# A nanobody against a helical face of a bacterial cytoplasmic protein

The nanobody covers a mostly helical surface of its target, a bacterial cytoplasmic protein, where a patch of leucines is bordered by charged and polar side chains. All structures and binding changes here are computed predictions, not measurements.

Target sequence: MENNQQHLLEKLANTKMPYGKYKGKYLIDLPEHYIVWYHNKGFPSGKFGEMLHLVYEIQLNGLEGLVRKLRE

Starting nanobody: QVQLQESGGGLVQPGGSLRLSCAASGFTSGIQLMYWVRQAPGEGREWVSVILLSSGKPYYADSVKGRFTIARDNVKNTLYLLMDSLKSDDTAVYYCAALELLESGRSLEVHWGQGTQVTVSS

Computed backbone of the complex, before any changes:
Amino acid sequence: MENNQQHLLEKLANTKMPYGKYKGKYLIDLPEHYIVWYHNKGFPSGKFGEMLHLVYEIQLNGLEGLVRKLRE
Amino acid sequence: QVQLQESGGGLVQPGGSLRLSCAASGFTSGIQLMYWVRQAPGEGREWVSVILLSSGKPYYADSVKGRFTIARDNVKNTLYLLMDSLKSDDTAVYYCAALELLESGRSLEVHWGQGTQVTVSS
Repeated sequence: MENNQQHLLEKLANTKMPYGKYKGKYLIDLPEHYIVWYHNKGFPSGKFGEMLHLVYEIQLNGLEGLVRKLRE
Repeated sequence: QVQLQESGGGLVQPGGSLRLSCAASGFTSGIQLMYWVRQAPGEGREWVSVILLSSGKPYYADSVKGRFTIARDNVKNTLYLLMDSLKSDDTAVYYCAALELLESGRSLEVHWGQGTQVTVSS
């Protein structure tokens, strides 16, 4: 039985930045320095902010390429 | 307590084959995927192959596509990497890993095995 958590990585791989300097860029492709800045300042509330926090964790583990492959 | 234990590494000639195994235990519902990573001497870690636990869908790095096959035995909770047509630049320590989402997807943890050495040399 799947739940939202089981598909979250695939959803993340396909989600784009909705605003700002990087609007339209896939979240997983955001520059590390930008994500680190969010981590230090605090991520936005809600599901979007949780996805950015997950991007931070993915980048910390060097898993960007793996997650990017999940788009295919 | 997620635990991963690799086996099956060894010395093989170019063109040879090996099967790596990763015995897994302690999985939670948060485990999303399992994968193989390798690290050659003096190099960074390179992911090799991934399998999604939800669908069983496999993914391969371009460097191994067509030569390696990832498979999972759900009954034994064992991950396999079947390596064919081995080349000298496949020489590395191979690690099994599992990615767990925690806190309802707000964070993640990667669980690693101890690694198993694969050496491809004539």

Numbering runs sequentially along each chain and follows no antibody scheme. At the start, binder Y35, W47, V50, L52 and Y59 cover target L63, L66, K69 and L70, while CDR3 reaches across target L9 and the stretch from E50 to N61.

## Step 1: Y35F, L52S, R106K, V110L

If these mutations are made, binding is likely to be poorer. Binder S52 gives up packing on target L70 for a hydrogen bond to target E10, and K106 loses target E50. Contact with target L63 passes from binder position 35 to L110. Lost packing may be the cost, and the starting sequence remains the working design.

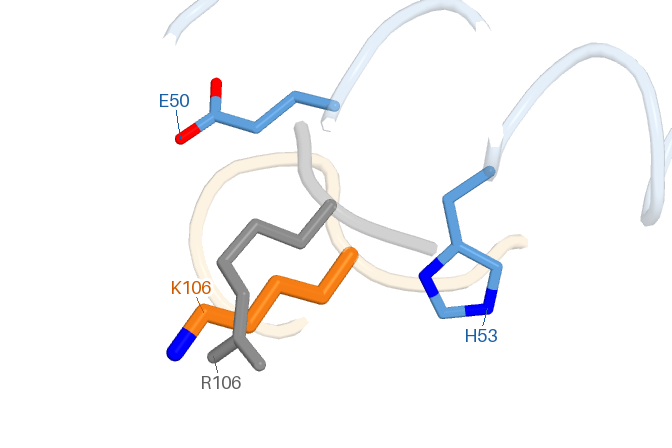
R106K beside target E50 and H53, with the old side chain gray, the new one orange and target residues blue. Here and below, any dashes link polar atoms that lie close in one sampled model; the text follows the consensus of the predictions, so the two can differ.

## Step 2: L53I, S104D, R106V, S107T

The predicted call on this set is enhanced binding. In CDR3, V106 lies against target E50 and H53, replacing the arginine's backbone hydrogen bond to H53 with packing. A compact nonpolar group may suit this helix, though no mutation is isolated. Binder I53 and D104 make no lasting contact, and T107 only grazes target E57. All four enter the working design.

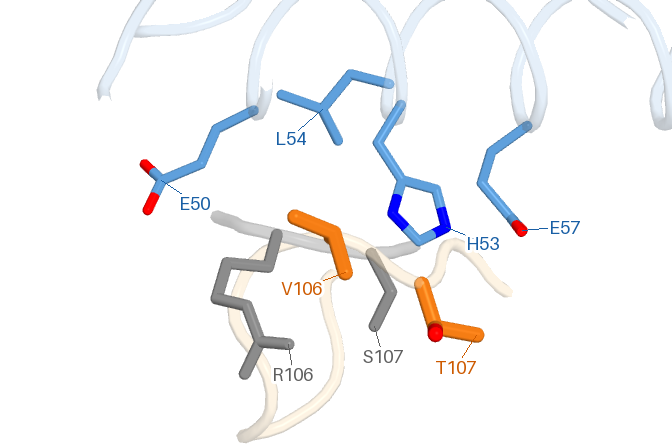
R106V and S107T with target E50, H53, L54 and E57.

## Step 3: Q32N, V50L, L52H, S54H

Following these mutations, the nanobody is predicted to bind far more weakly. Binder H52 leaves target H7 and L70 and, like H54, meets target Q6. N32 shifts from target H7 to L9, and L50 adds target K69. Salt bridges from binder K57 to target E10 and binder D62 to target K69 disappear, suggesting that a bulkier CDR2 sits differently.

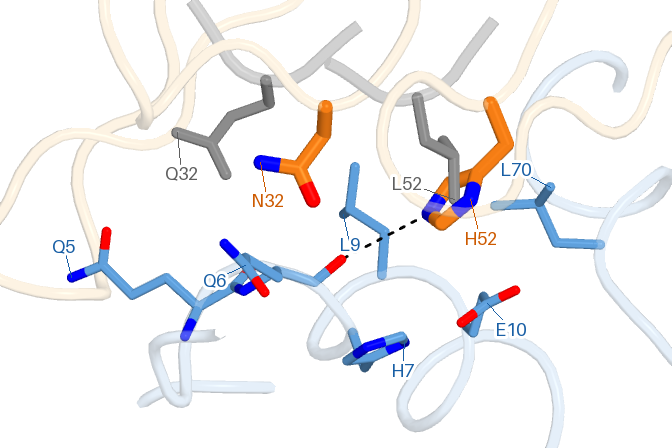
L52H and Q32N near target Q6, H7, L9, E10 and L70.

## Step 4: Q32S, Y35L, V106E, V110Q

Compared with the working design, this variant shows a large predicted loss of affinity. It has no reliable pose, so only the old contacts offer clues. Y35L removes a ring from target L63 and L66, and V106E would put a negative charge beside target E50.

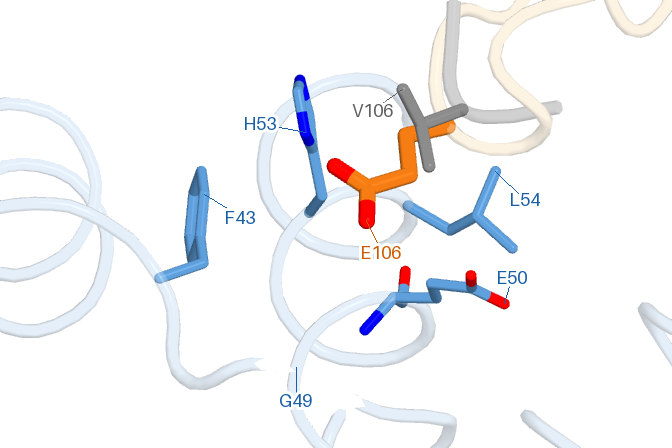
V106E laid onto the earlier design's pose, near target E50, H53 and L54.

## Step 5: S54G, E103P

With this pair in place, modelled binding rises. Binder S54 only brushes target H7 beforehand, and neither G54 nor P103 holds a steady contact, so contacts do not explain the gain. Glycine may ease a turn in CDR2, or proline may stiffen CDR3. Both are carried forward.

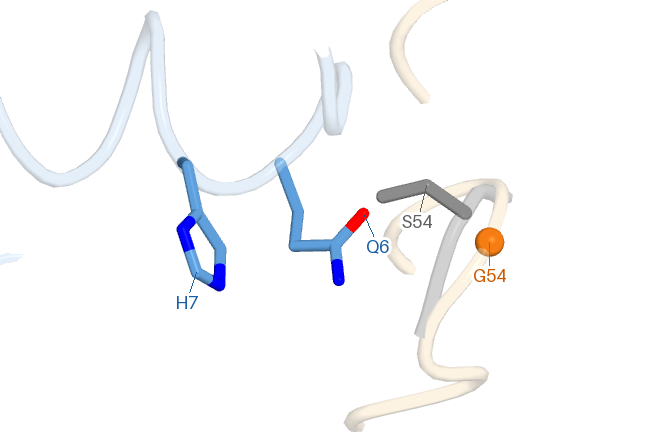
S54G near target Q6 and H7.

## Step 6: S29T, Y59L, T107S, V110I

If these mutations are made, binding is likely to be much poorer. Binder L59 still rests on target K69 and L70 but lacks the hydroxyl that bonds to target E10, and binder K57 loses its salt bridge there too. The other three positions barely change their contacts, though binder L108 loses a backbone hydrogen bond to target E57. The broken polar links are a plausible cause.

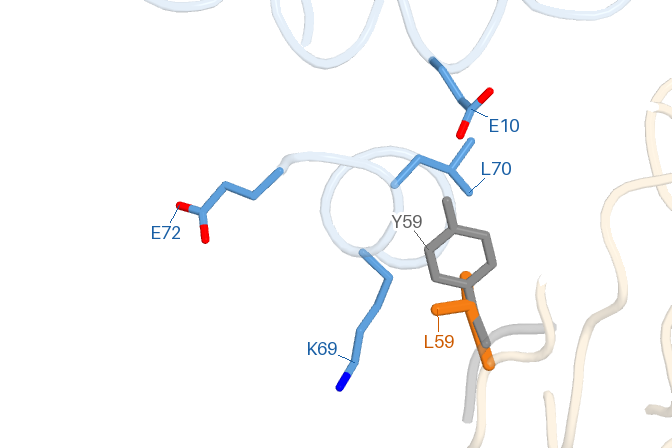
Y59L with target E10, K69, L70 and E72.

## Step 7: Q32E, G105Y

For this pair, the prediction is sharply reduced binding. Binder position 32 goes from grazing target L8 and L9 to hydrogen bonding with target H7, while Y105, like the glycine, hardly reaches target L54. These contacts leave the loss unexplained.

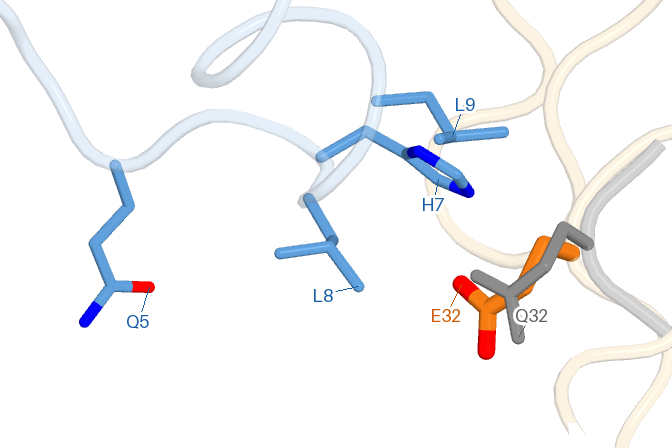
Q32E with target Q5, H7, L8 and L9.

## Step 8: G30N, Q32L, L33A, E109R

Following these mutations, the nanobody is expected to bind about as strongly as before. In CDR1, L32 gains packing on target L9 while the shortened A33 nearly lets go of it, so the two may cancel. Binder N30 skims target Q5, and R109 has no stable partner. The working design is unchanged.

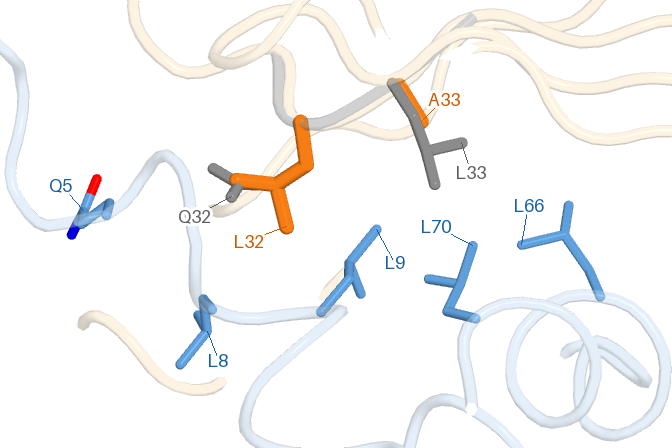
Q32L and L33A near target L8, L9, L66 and L70.

## Step 9: V50Y, L99M

Against the working design, this variant shows a computed loss of affinity. Binder Y50 spreads from target L66 onto K69 and L70 and bonds to the L66 backbone, while M99 adds target L9. However, binder Y59 loses its hydrogen bond to target E10. The extra bulk may disturb a neighbour that is already well placed.

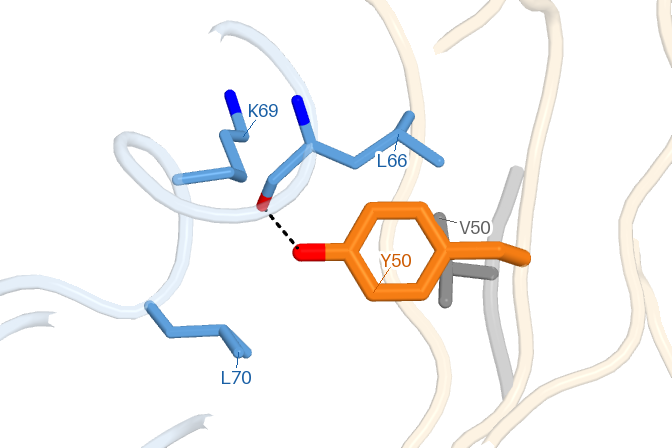
V50Y with target L66, K69 and L70.

## Step 10: Q32Y, L99M

With these two in place, predicted binding falls steeply. Binder Y32 settles on target Q5, and M99 nearly loses target L63. Binder L33 also leaves target L9, and hydrogen bonds to target E10 and E57 vanish. The new side chains may push the loops off the leucine patch.

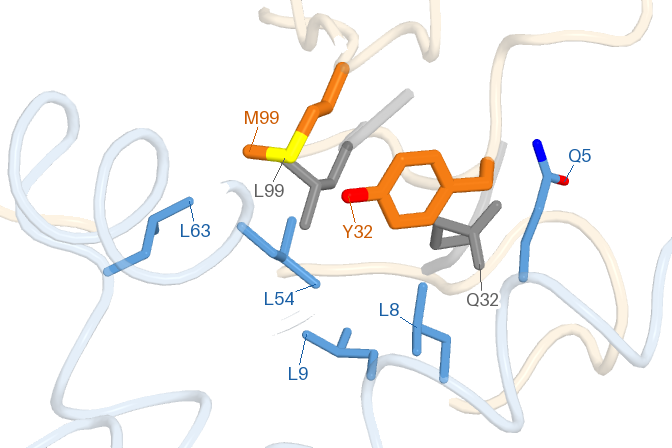
Q32Y and L99M near target Q5, L9 and L63.

## Step 11: Q32H, L52Y, L99I, V106Y

If this set is introduced, binding is likely to be far poorer. No dependable pose emerges. Rings replace aliphatic side chains that fit against target L70 (binder 52) and target E50 and H53 (binder 106), so crowding is one possibility.

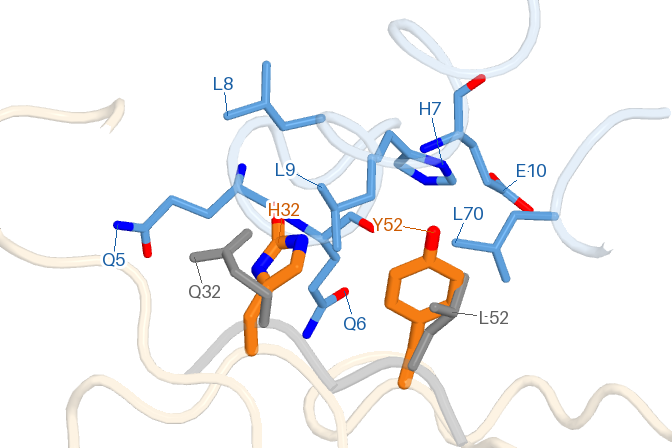
Q32H and L52Y near target H7, L9, E10 and L70.

## Step 12: Q32L, S55N, P58T, E109R

The predicted call here is enhanced binding. Binder L32 packs against target L9, which the glutamine only skims, and makes a backbone hydrogen bond to target H7. N55 adds a hydrogen bond to target E10, while T58 and R109 make no steady contact. Q32L and E109R bring no net gain in step 8, so keeping binder L33 or adding N55 may matter. All four join the working design.

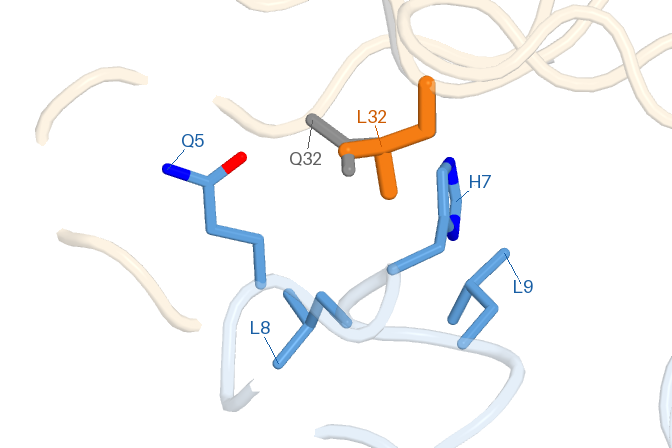
Q32L with target Q5, H7, L8 and L9.

## Step 13: L33M, Y35L, V50I, V110Q

Following these mutations, modelled binding is much weaker. Binder M33 moves from target L9 to L66, L35 loses target L63, and I50 stays on target L66. Q110 bonds to target N61 and reaches L63, but binder D62 loses its salt bridge to target K69. The rearranged side chains probably match the leucine patch less well.

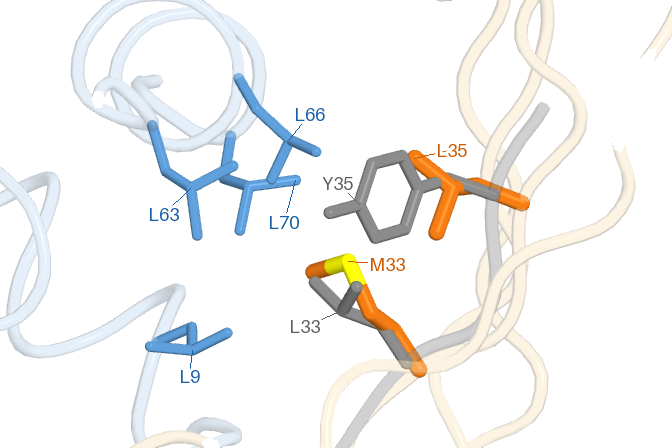
L33M and Y35L with target L9, L63, L66 and L70.

## Step 14: I53Y, T107K

Relative to the working design, this pair brings a predicted loss of affinity. Binder Y53 still only grazes target H7, and K107 lies against target E57 without forming a salt bridge. Binder L33 loses target L9, which hints at an indirect cost.

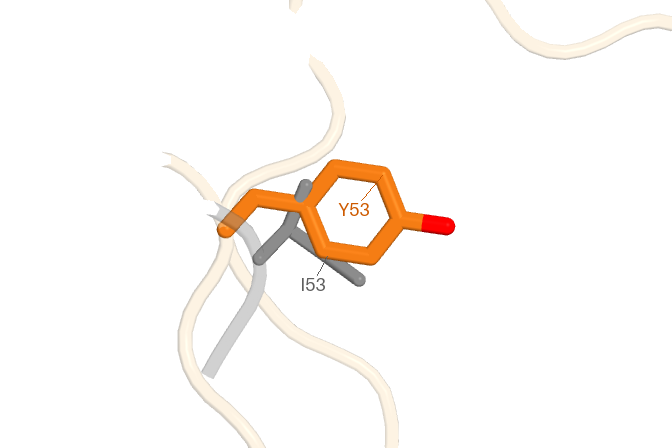
I53Y, with no target residue close enough to be drawn.

## Step 15: L52E, L99R, G105F, T107K

With these mutations in place, computed binding drops sharply. The variant cannot be placed with confidence. Charges replace the binder leucines that touch target L70 and L63, where burying them is probably costly, and E52 could also repel target E10.

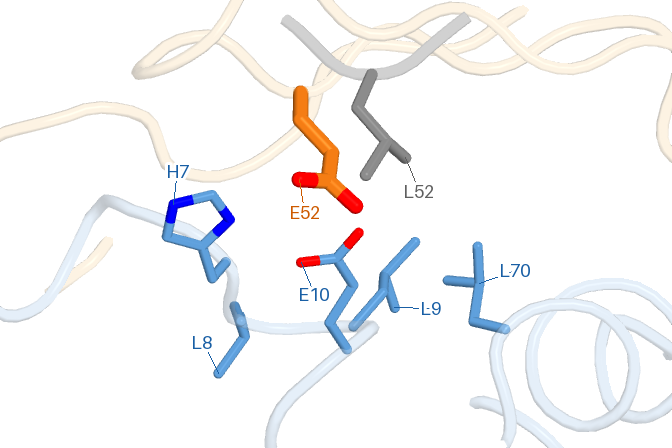
L52E near target H7, E10 and L70.

## Step 16: L52I, I53L

If this swap is made, binding is likely to be much poorer. Binder L52 packs on target H7, E10 and L70, whereas I52 only brushes target Q6 and L70, and L53 holds no contact. Binder L32, L33 and N55 lose their links to target H7, L9 and E10, respectively. Since the composition is unchanged, side-chain branching appears to matter here.

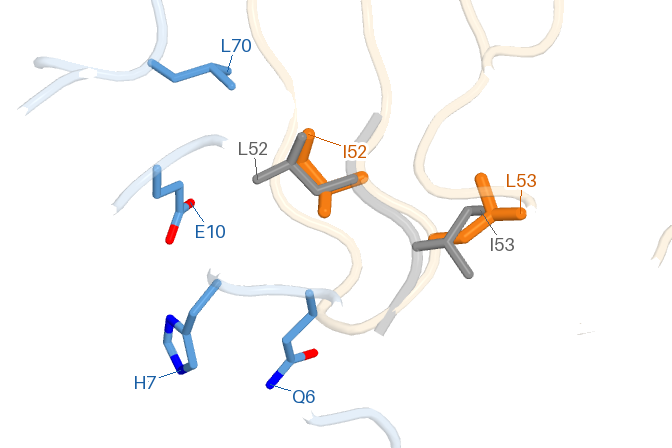
L52I and I53L with target Q6, H7, E10 and L70.

## Step 17: L33R, I53A, Y59L, V106Q

The prediction for this set is greatly reduced binding. The pose is too uncertain to read. L33R would bring a charge against target L9, and Y59L again removes a hydroxyl that bonds to target E10, so either may contribute.

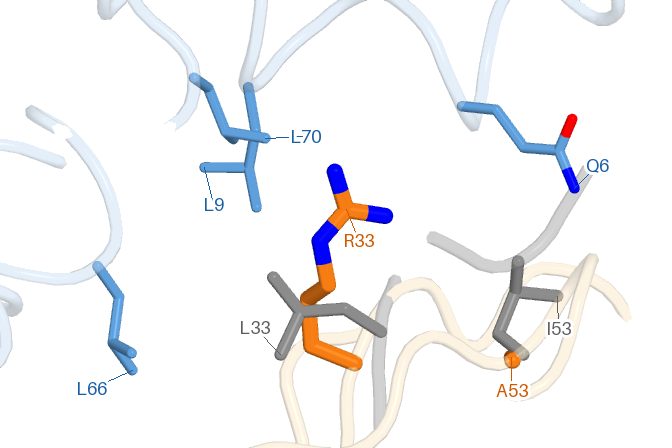
L33R and I53A near target Q6, L9, L66 and L70.

## What this target wants

The best design is the one from step 12, which also carries the mutations of steps 2 and 5. It is predicted to bind far better than the start, with a confidently modelled interface.

Final nanobody: QVQLQESGGGLVQPGGSLRLSCAASGFTSGILLMYWVRQAPGEGREWVSVILIGNGKTYYADSVKGRFTIARDNVKNTLYLLMDSLKSDDTAVYYCAALELLPDGVTLRVHWGQGTQVTVSS

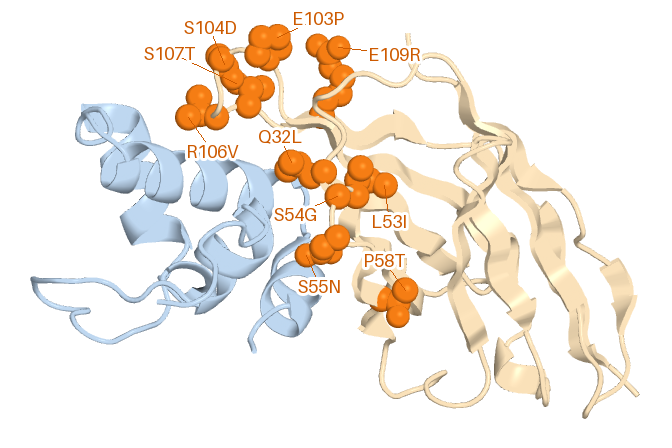
The whole final complex, with the target pale blue, the binder pale orange and side chains that differ from the start as orange spheres.

The predictions favor a closely fitted nonpolar cover for the target's leucines. Binder L32 and L33 sit on target L9, binder Y35, W47, V50 and L99 cover target L63 and L66, and binder L52 meets target L70. In CDR3, the aliphatic V106, L108 and V110 follow the target from E50 to N61.

At the rim, they favor polar partners: binder N55, K57 and Y59 offer an amide, a positive charge and a hydroxyl to target E10, and acidic binder D62 pairs with target K69.

They disfavor charges on the leucine patch, extra bulk at binder position 50 and loss of the tyrosines at 35 and 59. Every variant that replaces binder L52 also fares worse, even with isoleucine. Because mutations always come in groups, each of these single-position preferences is an inference.